The target is bS6, a protein of the small subunit of the bacterial ribosome. The site in question combines several loops with neighbouring stretches of strand and helix, and the binder is a nanobody.

Target sequence: MNNYELMVIYTPILSNDEFKAATKNLKKFITDNGGEIVGDNPWGLKSFAYPIDKKTTGLYYVLEFKAAPSFNSKLQIQMSRDESIMRTLLTALDKHAVAYNARKRNGESTNVKSNSLTENTEA

Starting nanobody: QVQLQESGGGLVQPGGSLRLSCAASGFTSGDYLDSWVRQAPGEGREWVSAITRKSGSTYYADSVKGRFTIARDNVKNTLYLLMDSLKSDDTAVYYCARIIYNSRYKSASDIWGQGTQVTVSS

Modelled complex:
Amino acid sequence: MNNYELMVIYTPILSNDEFKAATKNLKKFITDNGGEIVGDNPWGLKSFAYPIDKKTTGLYYVLEFKAAPSFNSKLQIQMSRDESIMRTLLTALDKHAVAYNARKRNGESTNVKSNSLTENTEA
Amino acid sequence: QVQLQESGGGLVQPGGSLRLSCAASGFTSGDYLDSWVRQAPGEGREWVSAITRKSGSTYYADSVKGRFTIARDNVKNTLYLLMDSLKSDDTAVYYCARIIYNSRYKSASDIWGQGTQVTVSS
């Protein structure tokens, strides 16, 4: 069992109910395949530079889970079939990243700027 | 080819109210999100509120919840932002933006208006 962090960017046109259902279904797919949900964070409507290069407006959902490495390809295929998912980033976590994420969930060492999507730089 | 034009900005006292309008000219096929974004001097852009075309689902930034109301008139093709209990922190240029989702490419593209100035001064 390895630790993973998954960022999913859903289309901004989902209703609140559709977004909640989509994230619930994603978590269910992980648990049905032997994974364990460690924590999740529905950031909601944001406009960030996706890690590579381009600003993407969408509904952002961040999920930490444990799973066998063999599950990753099945997860990627499942997400690619979801028409509401625009982008994903799956990252393997080491023990330091896991500890850091646990501290963030407990409110230690970092603050998230809260009421604005303006953390993104604009031209 | 949609164009967006904001109006209704101006100078108002703290505690006052304004209604912003965003008229859309042209037709957008498919699904989209209409939104209000503001930018205060020297700061980045802040998503204030949004409304989805089909479901009418609304989003509000925490800083404006309970004070601002977004509404859309589909007959007039016009988006509104009703702003109550205005504070000096609400001073900004307010933009409307339409975010169009393309399911074929799984991508969103945006169209922006020119903005309208809202100034809240004591």
């Amino acid at each position: 069992m390895n630790n993973y962090e998954l960022m999913v960017i859903y289309t901004p046109i989902l209703s609140n109910d559709e977004f909640k259902a989509a994230t619930k279904n994603l978590k269910k797919f992980i648990t049905d395949n032997g994974g364990e949900i460690v924590g999740d964070n529905p950031w909601g409507l944001k406009s960030f530079a996706y890690p590579i290069d381009k600003k993407t407006t969408g509904l952002y959902y961040v999920l930490e889970f444990k799973a066998a490495p063999s599950f990753n390809s099945k997860l990627q295929i499942q997400m690619s079939r979801d028409e509401s998912i625009m982008r994903t980033l799956l990252t393997a976590l080491d023990k330091h990243a896991v500890a850091y994420n646990a501290r963030k969930r407990n409110g230690e060492s970092t603050n998230v700027k809260s009421n604005s999507l303006t953390e993104n730089t604009e031209a | 080819q949609v164009q967006l034009q904001e109006s209704g900005g101006g100078l108002v006292q703290p505690g006052g109210s304004l209604r912003l309008s965003c008229a859309a000219s042209g037709f957008t096929s498919g699904d989209y999100l209409d939104s209000w974004v503001r930018q205060a001097p020297g700061e980045g852009r802040e998503w204030v509120s949004a409304i989805t075309r089909k479901s009418g689902s609304t989003y509000y930034a925490d800083s404006v919840k309970g004070r601002f109301t977004i509404a859309r008139d589909n007959v007039k093709n016009t988006l509104y932002l009703l702003m109550d209990s205005l504070k000096s922190d609400d001073t900004a240029v307010y933009y409307c933006a339409r975010i169009i989702y393309n399911s074929r490419y799984k991508s969103a593209s945006d169209i922006w208006g020119q903005g309208t100035q809202v100034t809240v001064s004591s």

At the start, the nanobody's binding loops CDR1 and CDR2 sit mainly along target residues Ile13 to Asn16, while CDR3 reaches from Ile13 across to the target's Ser80 to Met86 stretch. Numbering runs sequentially along each chain, without an antibody scheme. All structures and binding effects here are computed, not measured. Each mutant is built on the best design so far, the baseline, and compared with it.

## Mutant 1: Ser55→Pro/Tyr101→Met

Ser55 in CDR2 only grazes target Ser15. Tyr101 in CDR3 rests against target Thr11, Ile13 and Met86 and hydrogen bonds to the Glu83 backbone. For this pair, predicted binding is far lower.

No reliable bound structure emerges. Losing tyrosine's ring and hydroxyl could be responsible, but so could proline's constraint on CDR2.

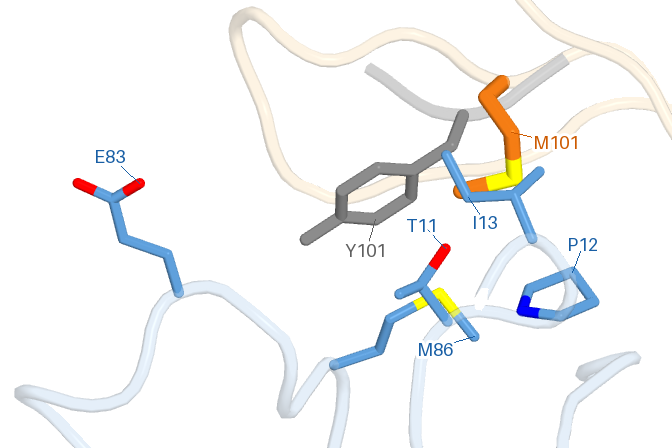
Tyr101→Met near target Thr11, Ile13, Glu83 and Met86, with the old side chain gray, the new one orange and target residues blue. Only one of the repeated predictions is pictured each time, with dashes for its possible hydrogen bonds; the text goes by what most predictions agree on, which may be fewer bonds.

## Mutant 2: Lys106→Arg/Ala108→Leu

In CDR3, Lys106 hydrogen bonds to the target backbone at Ser80 and Asp82, while Ala108 hardly reaches target Thr57 and Met86. With these changes, the nanobody is predicted to grip better, and it becomes the baseline.

The pose shifts. Arg106 adds a bond to the target's Ile85 backbone, and Leu108 nestles against target Pro12, Thr57 and Met86, plausibly filling space that alanine leaves empty. Either change could supply the gain.

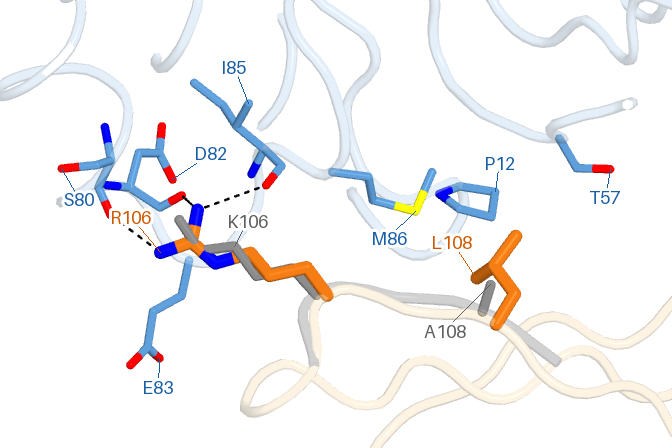
Lys106→Arg/Ala108→Leu with target Pro12, Thr57, Ser80, Asp82, Ile85 and Met86.

## Mutant 3: Thr58→Ser/Tyr101→Leu

Thr58 in CDR2 has no lasting target contact, whereas Tyr101 bridges the target's Ile13 and Glu83 loops. Modelled binding deteriorates sharply after these changes.

The nanobody cannot be placed with confidence. Leucine is the likelier cause, since it is shorter than tyrosine and has no hydroxyl, though the two changes are not separated.

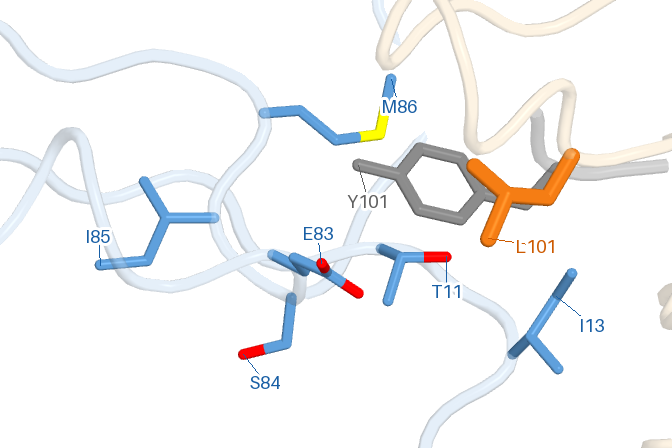
Tyr101→Leu among target Thr11, Ile13, Glu83 and Met86.

## Mutant 4: Ser103→Ala/Arg106→Lys

Ser103 in CDR3 brushes target Glu83, and Arg106 bonds to the target backbone at Ser80, Asp82 and Ile85. According to the prediction, this mutant binds about as well as the baseline, which stays in place.

Ala103 remains peripheral, and Lys106 makes the same backbone bonds as arginine. Either long, positive side chain seems to suit these carbonyl oxygens.

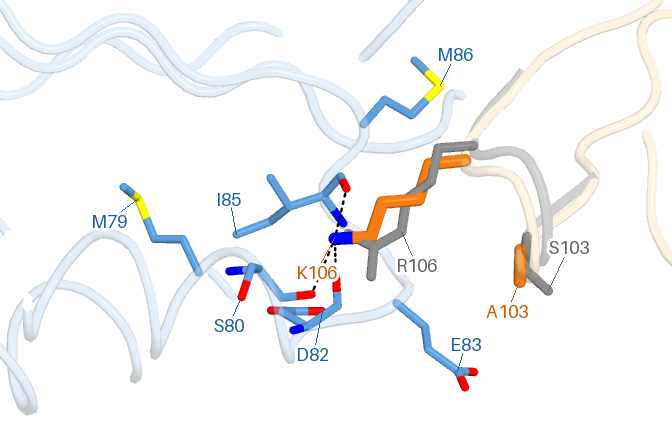
Ser103→Ala/Arg106→Lys beside target Ser80, Asp82, Glu83 and Ile85.

## Mutant 5: Tyr59→Phe

Tyr59 in CDR2 hydrogen bonds to the backbone of target Leu14 and leans on target Leu45 and Leu59. The change removes its hydroxyl. The predicted grip stays much as it was, and tyrosine is kept.

Phe59 retains only the contact with target Leu45, which suggests that tyrosine's hydrogen bond brings little net benefit.

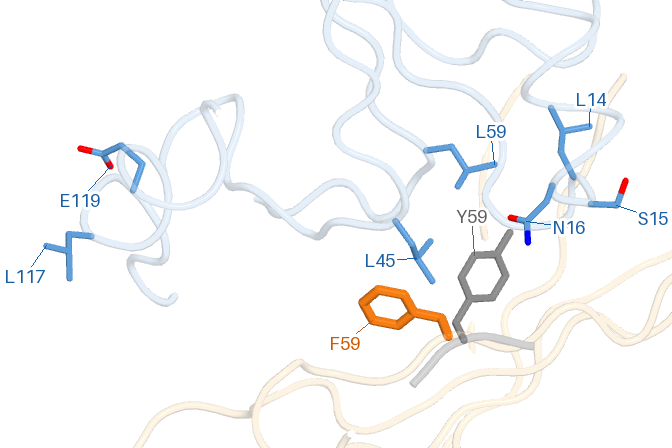
Tyr59→Phe with target Leu14, Leu45 and Leu59.

## Mutant 6: Leu33→Met/Arg106→His

Leu33 in CDR1 lies against target Pro12, and Arg106 holds the target backbone around Asp82. The calculation suggests poorer binding for this mutant.

Met33 keeps target Pro12 and adds Leu45. His106 touches target Glu83 and bonds to Ile85, but loses Ser80 and Asp82. Histidine may be too short, and too rarely charged, to replace arginine, although Met33 could also contribute.

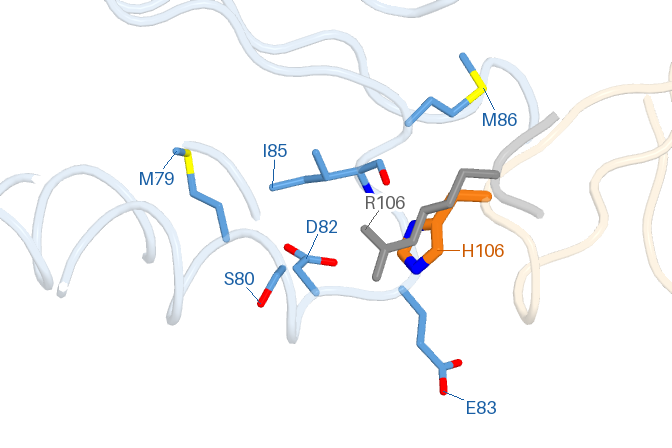
Arg106→His beside target Ser80, Asp82, Glu83 and Ile85.

## Mutant 7: Ser57→Arg/Tyr59→Phe

Ser57 in CDR2 skims target Ser15 and Asn16, while Tyr59 meets target Leu14, Leu45 and Leu59. For this combination, computed binding is lower.

Yet Arg57 bonds to the target's Leu14 backbone and forms a salt bridge with Glu119, and Phe59 gains contacts along target Leu117 to Glu119. Since Phe59 alone is neutral, suspicion falls on Arg57 or the pairing, but the contacts do not explain the loss.

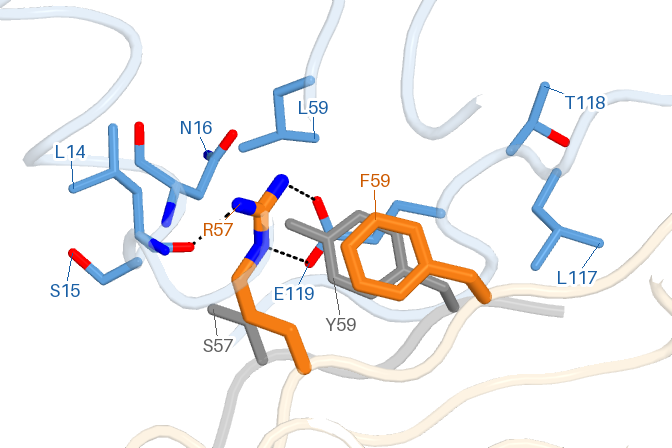
Ser57→Arg/Tyr59→Phe between target Leu14 to Asn16 and Leu117 to Glu119.

## Mutant 8: Ile99→His/Arg106→Asn

Ile99 in CDR3 lightly touches target Pro12, Ile13 and Thr57, and Arg106 spans target Ser80, Asp82 and Ile85. With both replaced, the nanobody is expected to grip worse.

His99 makes no stable contact. Asn106 touches target Met86, which binder Leu108 loses, and of the backbone bonds keeps only the one to Ile85. A short, neutral amide probably cannot span this loop, though His99 may share the blame.

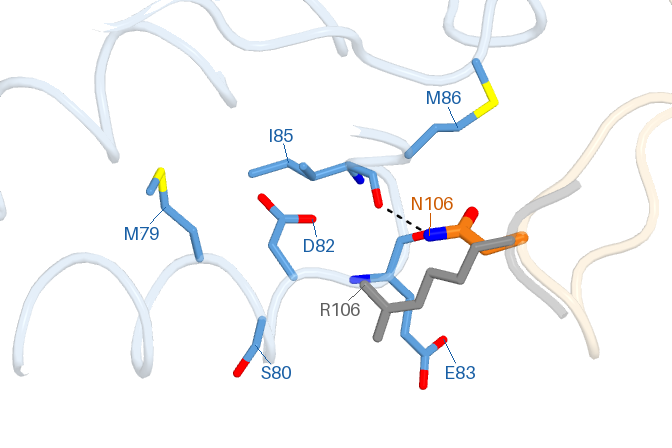
Arg106→Asn with target Ser80, Asp82, Ile85 and Met86.

## Mutant 9: Tyr101→Ile

Tyr101 contacts target Thr11, Ile13 and Met86 and bonds to the Glu83 backbone. Predicted binding deteriorates after this single change.

Ile101 sits against target Pro12 and Ile13 but no longer reaches Glu83 or Met86. Hydrophobicity alone appears insufficient: tyrosine's length and hydroxyl probably let it tie the two target loops together.

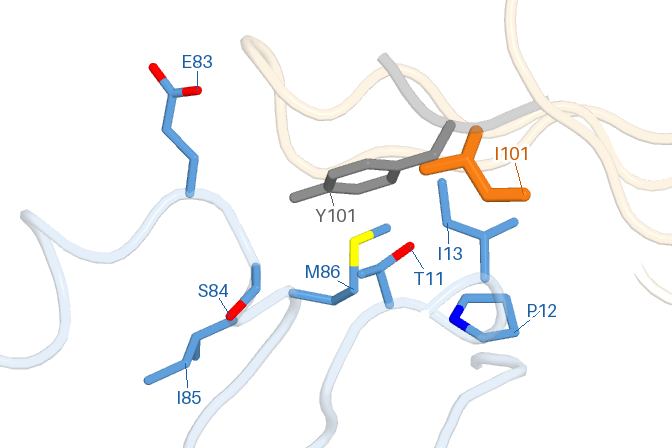
Tyr101→Ile among target Pro12, Ile13, Glu83 and Met86.

## Mutant 10: Ser55→Leu/Arg106→Glu

In this baseline, Ser55 rests on target Ser15, and Arg106 donates hydrogen bonds to target Ser80, Asp82 and Ile85. The prediction has this mutant binding far worse than the baseline.

There is no dependable pose to inspect. Glutamate cannot donate those bonds and may be repelled by target Asp82 and Glu83, while leucine could crowd Ser15.

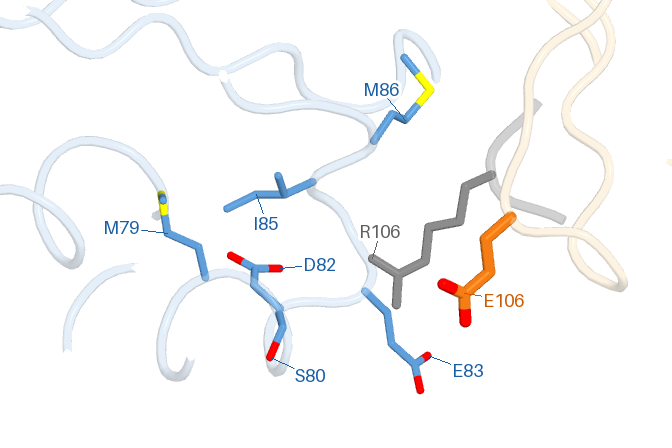
Arg106→Glu near target Ser80, Asp82, Glu83 and Ile85.

## Mutant 11: Tyr59→Arg

Arginine replaces the tyrosine that bonds to the target's Leu14 backbone and lies against its Leu45 and Leu59. The modelled grip tightens, making this the new baseline.

Arg59 preserves those contacts and adds a hydrogen bond to target Asn16. Its long stem apparently stands in for the ring, while its tip offers more hydrogen bond donors.

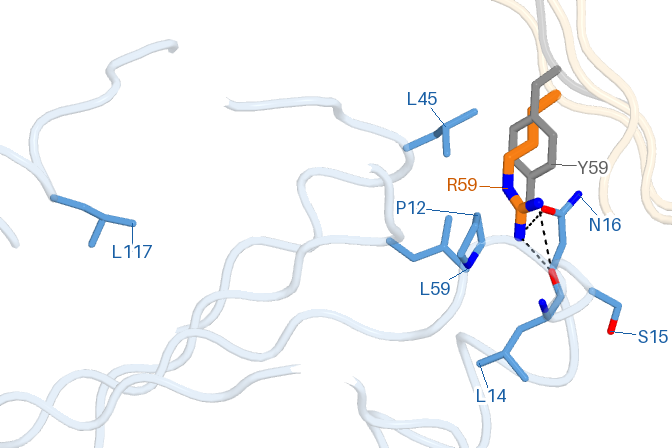
Tyr59→Arg with target Leu14, Asn16, Leu45 and Leu59.

## Mutant 12: Thr52→Ile/Arg59→Tyr

Thr52 in CDR2 sits against target Ile13, and Arg59 bonds to target Leu14 and Asn16. Computation points to poorer binding after these changes.

Ile52 still meets target Ile13, but Tyr59 makes neither hydrogen bond, and binder Ser57 loses its bond to the target's Asn16 backbone. Undoing the arginine gain could be explanation enough, leaving the effect of Ile52 unclear.

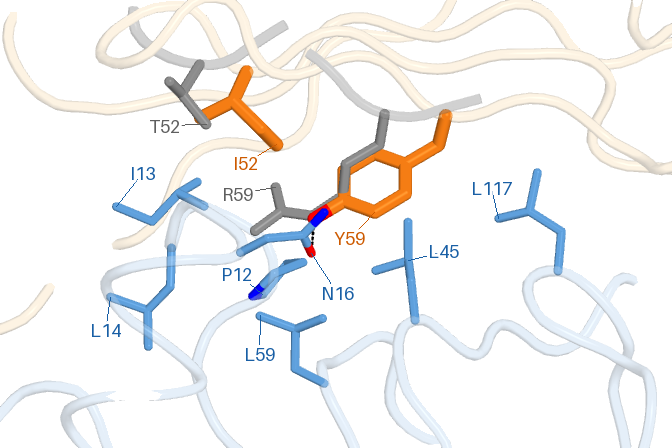
Thr52→Ile/Arg59→Tyr near target Ile13, Leu14, Asn16 and Leu45.

## Mutant 13: Tyr32→Phe/Thr52→Asp

Both residues face target Ile13, Tyr32 of CDR1 loosely and Thr52 closely. For this mutant, predicted binding is much lower.

Phe32 stays marginal, but the pose shifts and Asp52 only skims target Ile13 to Ser15. Binder Ser57 and Arg59 lose contacts too. A likely reason is the cost of placing a charge against the target's hydrophobic Ile13, though aspartate is not tested alone.

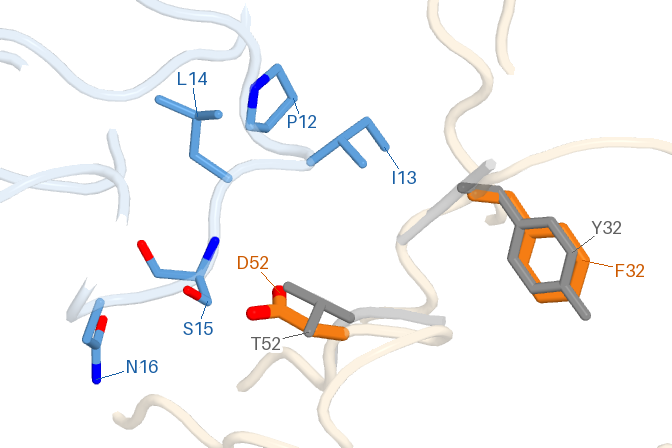
Tyr32→Phe/Thr52→Asp along target Pro12 to Asn16.

## Mutant 14: Asp31→Met/Arg106→Tyr

Asp31 in CDR1 touches target Ile13, while Arg106 engages the target backbone at Ser80, Asp82 and Ile85. With these changes, the predicted grip is far worse.

No convincing bound arrangement is found. A rigid, neutral tyrosine probably cannot reproduce arginine's bonds, and the part played by Met31 is unknown.

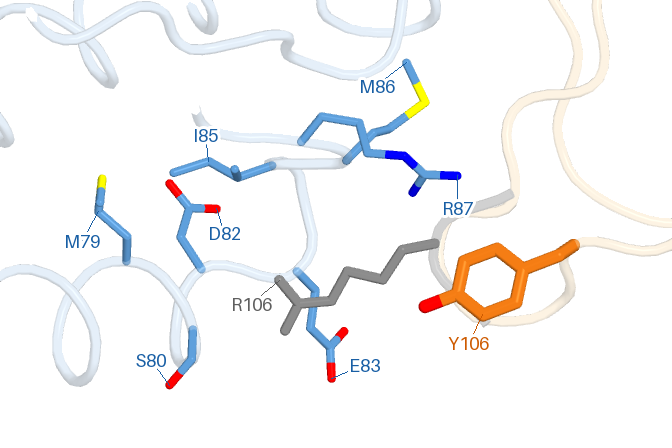
Arg106→Tyr, with the mutant laid onto the baseline's pose, near target Ser80, Asp82 and Ile85.

## Mutant 15: Arg53→His/Asp110→Ile

Neither Arg53 in CDR2 nor Asp110 in CDR3 touches the target consistently. Computed binding improves after the changes, and both enter the baseline.

The new residues make no steady contact either. Elsewhere, framework Trp47 gains contact with target Asn115 and Leu117, including a backbone hydrogen bond to Asn115. An indirect effect on loop shape or charge is possible, but the contacts reveal no direct cause.

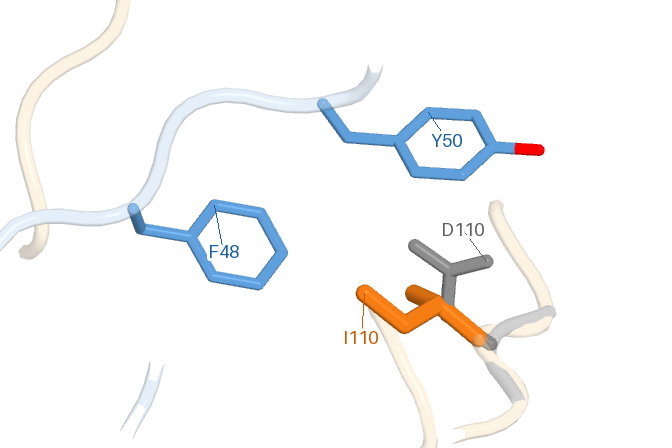
Asp110→Ile, with the old binder laid onto the new pose, alongside target Phe48 and Tyr50.

## Mutant 16: Tyr32→Trp/Arg59→Phe

Tyr32 grazes target Ile13. Arg59 now bonds to target Asn16 and the Pro12 and Leu14 backbones, and lies against target Leu59, Leu117 and Thr118. According to the prediction, this mutant binds far worse than the baseline.

Trp32 remains peripheral, Phe59 touches target Leu45 and Glu122, and binder Trp47 lets go of target Asn115. Losing arginine's hydrogen bonds probably matters, though tryptophan's bulk may too.

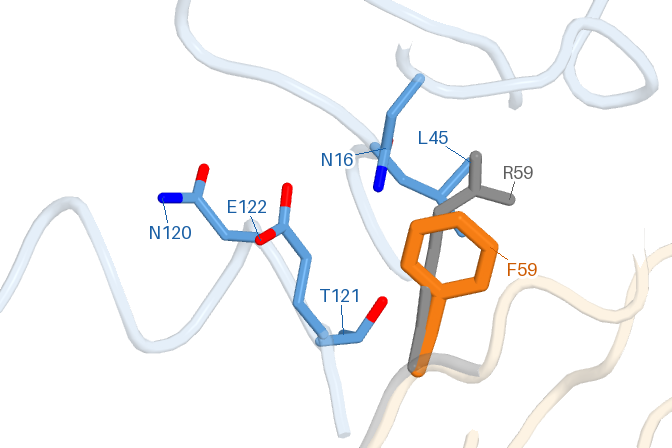
Arg59→Phe, with the old binder laid onto the new pose, near target Asn16, Leu45 and Glu122.

## Mutant 17: Arg59→Tyr/Arg106→Lys

Both arginines revert to their starting residues, one facing target Pro12, Leu14 and Asn16, the other target Ser80, Asp82 and Ile85. The predicted grip loosens greatly.

Lys106 keeps the backbone bonds, whereas Tyr59 lies against target Leu45 and Leu117 to Glu119 without arginine's hydrogen bonds. Since lysine is tolerated in mutant 4, position 59 is the likelier cause.

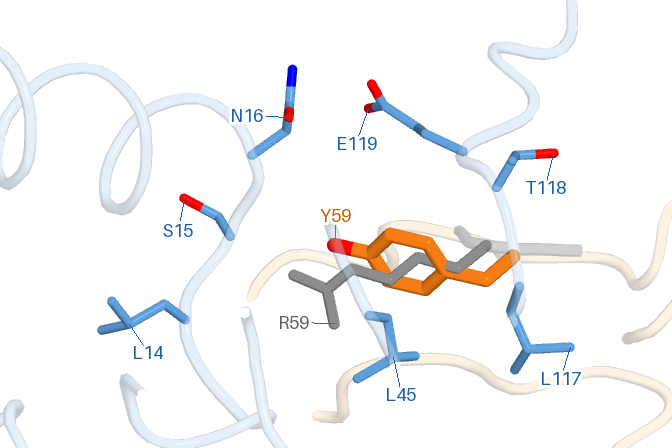
Arg59→Tyr with target Leu14, Asn16, Leu45 and Leu117 to Glu119.

## What the target wants

The best design is mutant 15, carrying Arg53→His/Tyr59→Arg/Lys106→Arg/Ala108→Leu/Asp110→Ile. It is predicted to bind far better than the starting nanobody, with moderate confidence in the modelled interface.

Final sequence: QVQLQESGGGLVQPGGSLRLSCAASGFTSGDYLDSWVRQAPGEGREWVSAITHKSGSTRYADSVKGRFTIARDNVKNTLYLLMDSLKSDDTAVYYCARIIYNSRYRSLSIIWGQGTQVTVSS

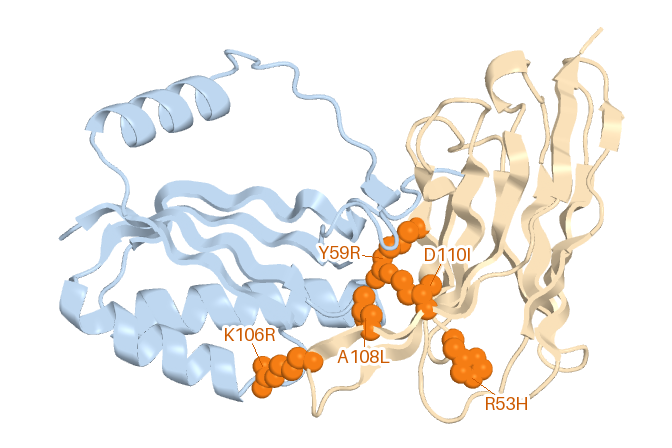
The whole final complex, with the target pale blue, the binder pale orange and side chains that differ from the start as orange spheres.

The predictions favor long hydrogen bond donors that reach the target's backbone: arginine at binder position 59 for the Pro12 to Asn16 stretch, and arginine or lysine at 106 for Ser80, Asp82 and Ile85. They also favor tyrosine at 101 to bridge these regions. Binder Leu108 covers target Pro12, Thr57 and Met86, Thr52 meets target Ile13, and framework Trp47, Tyr60 and Lys65 hold the target's tail. Leu108, His53 and Ile110 are worth keeping, although each arrives in a paired change and its own contribution is unproven.

The predictions disfavor aliphatic replacements for Tyr101 and aromatic replacements for Arg59. On the evidence of paired changes only, they also argue against neutral or acidic residues at 106, aspartate at 52 and arginine at 57.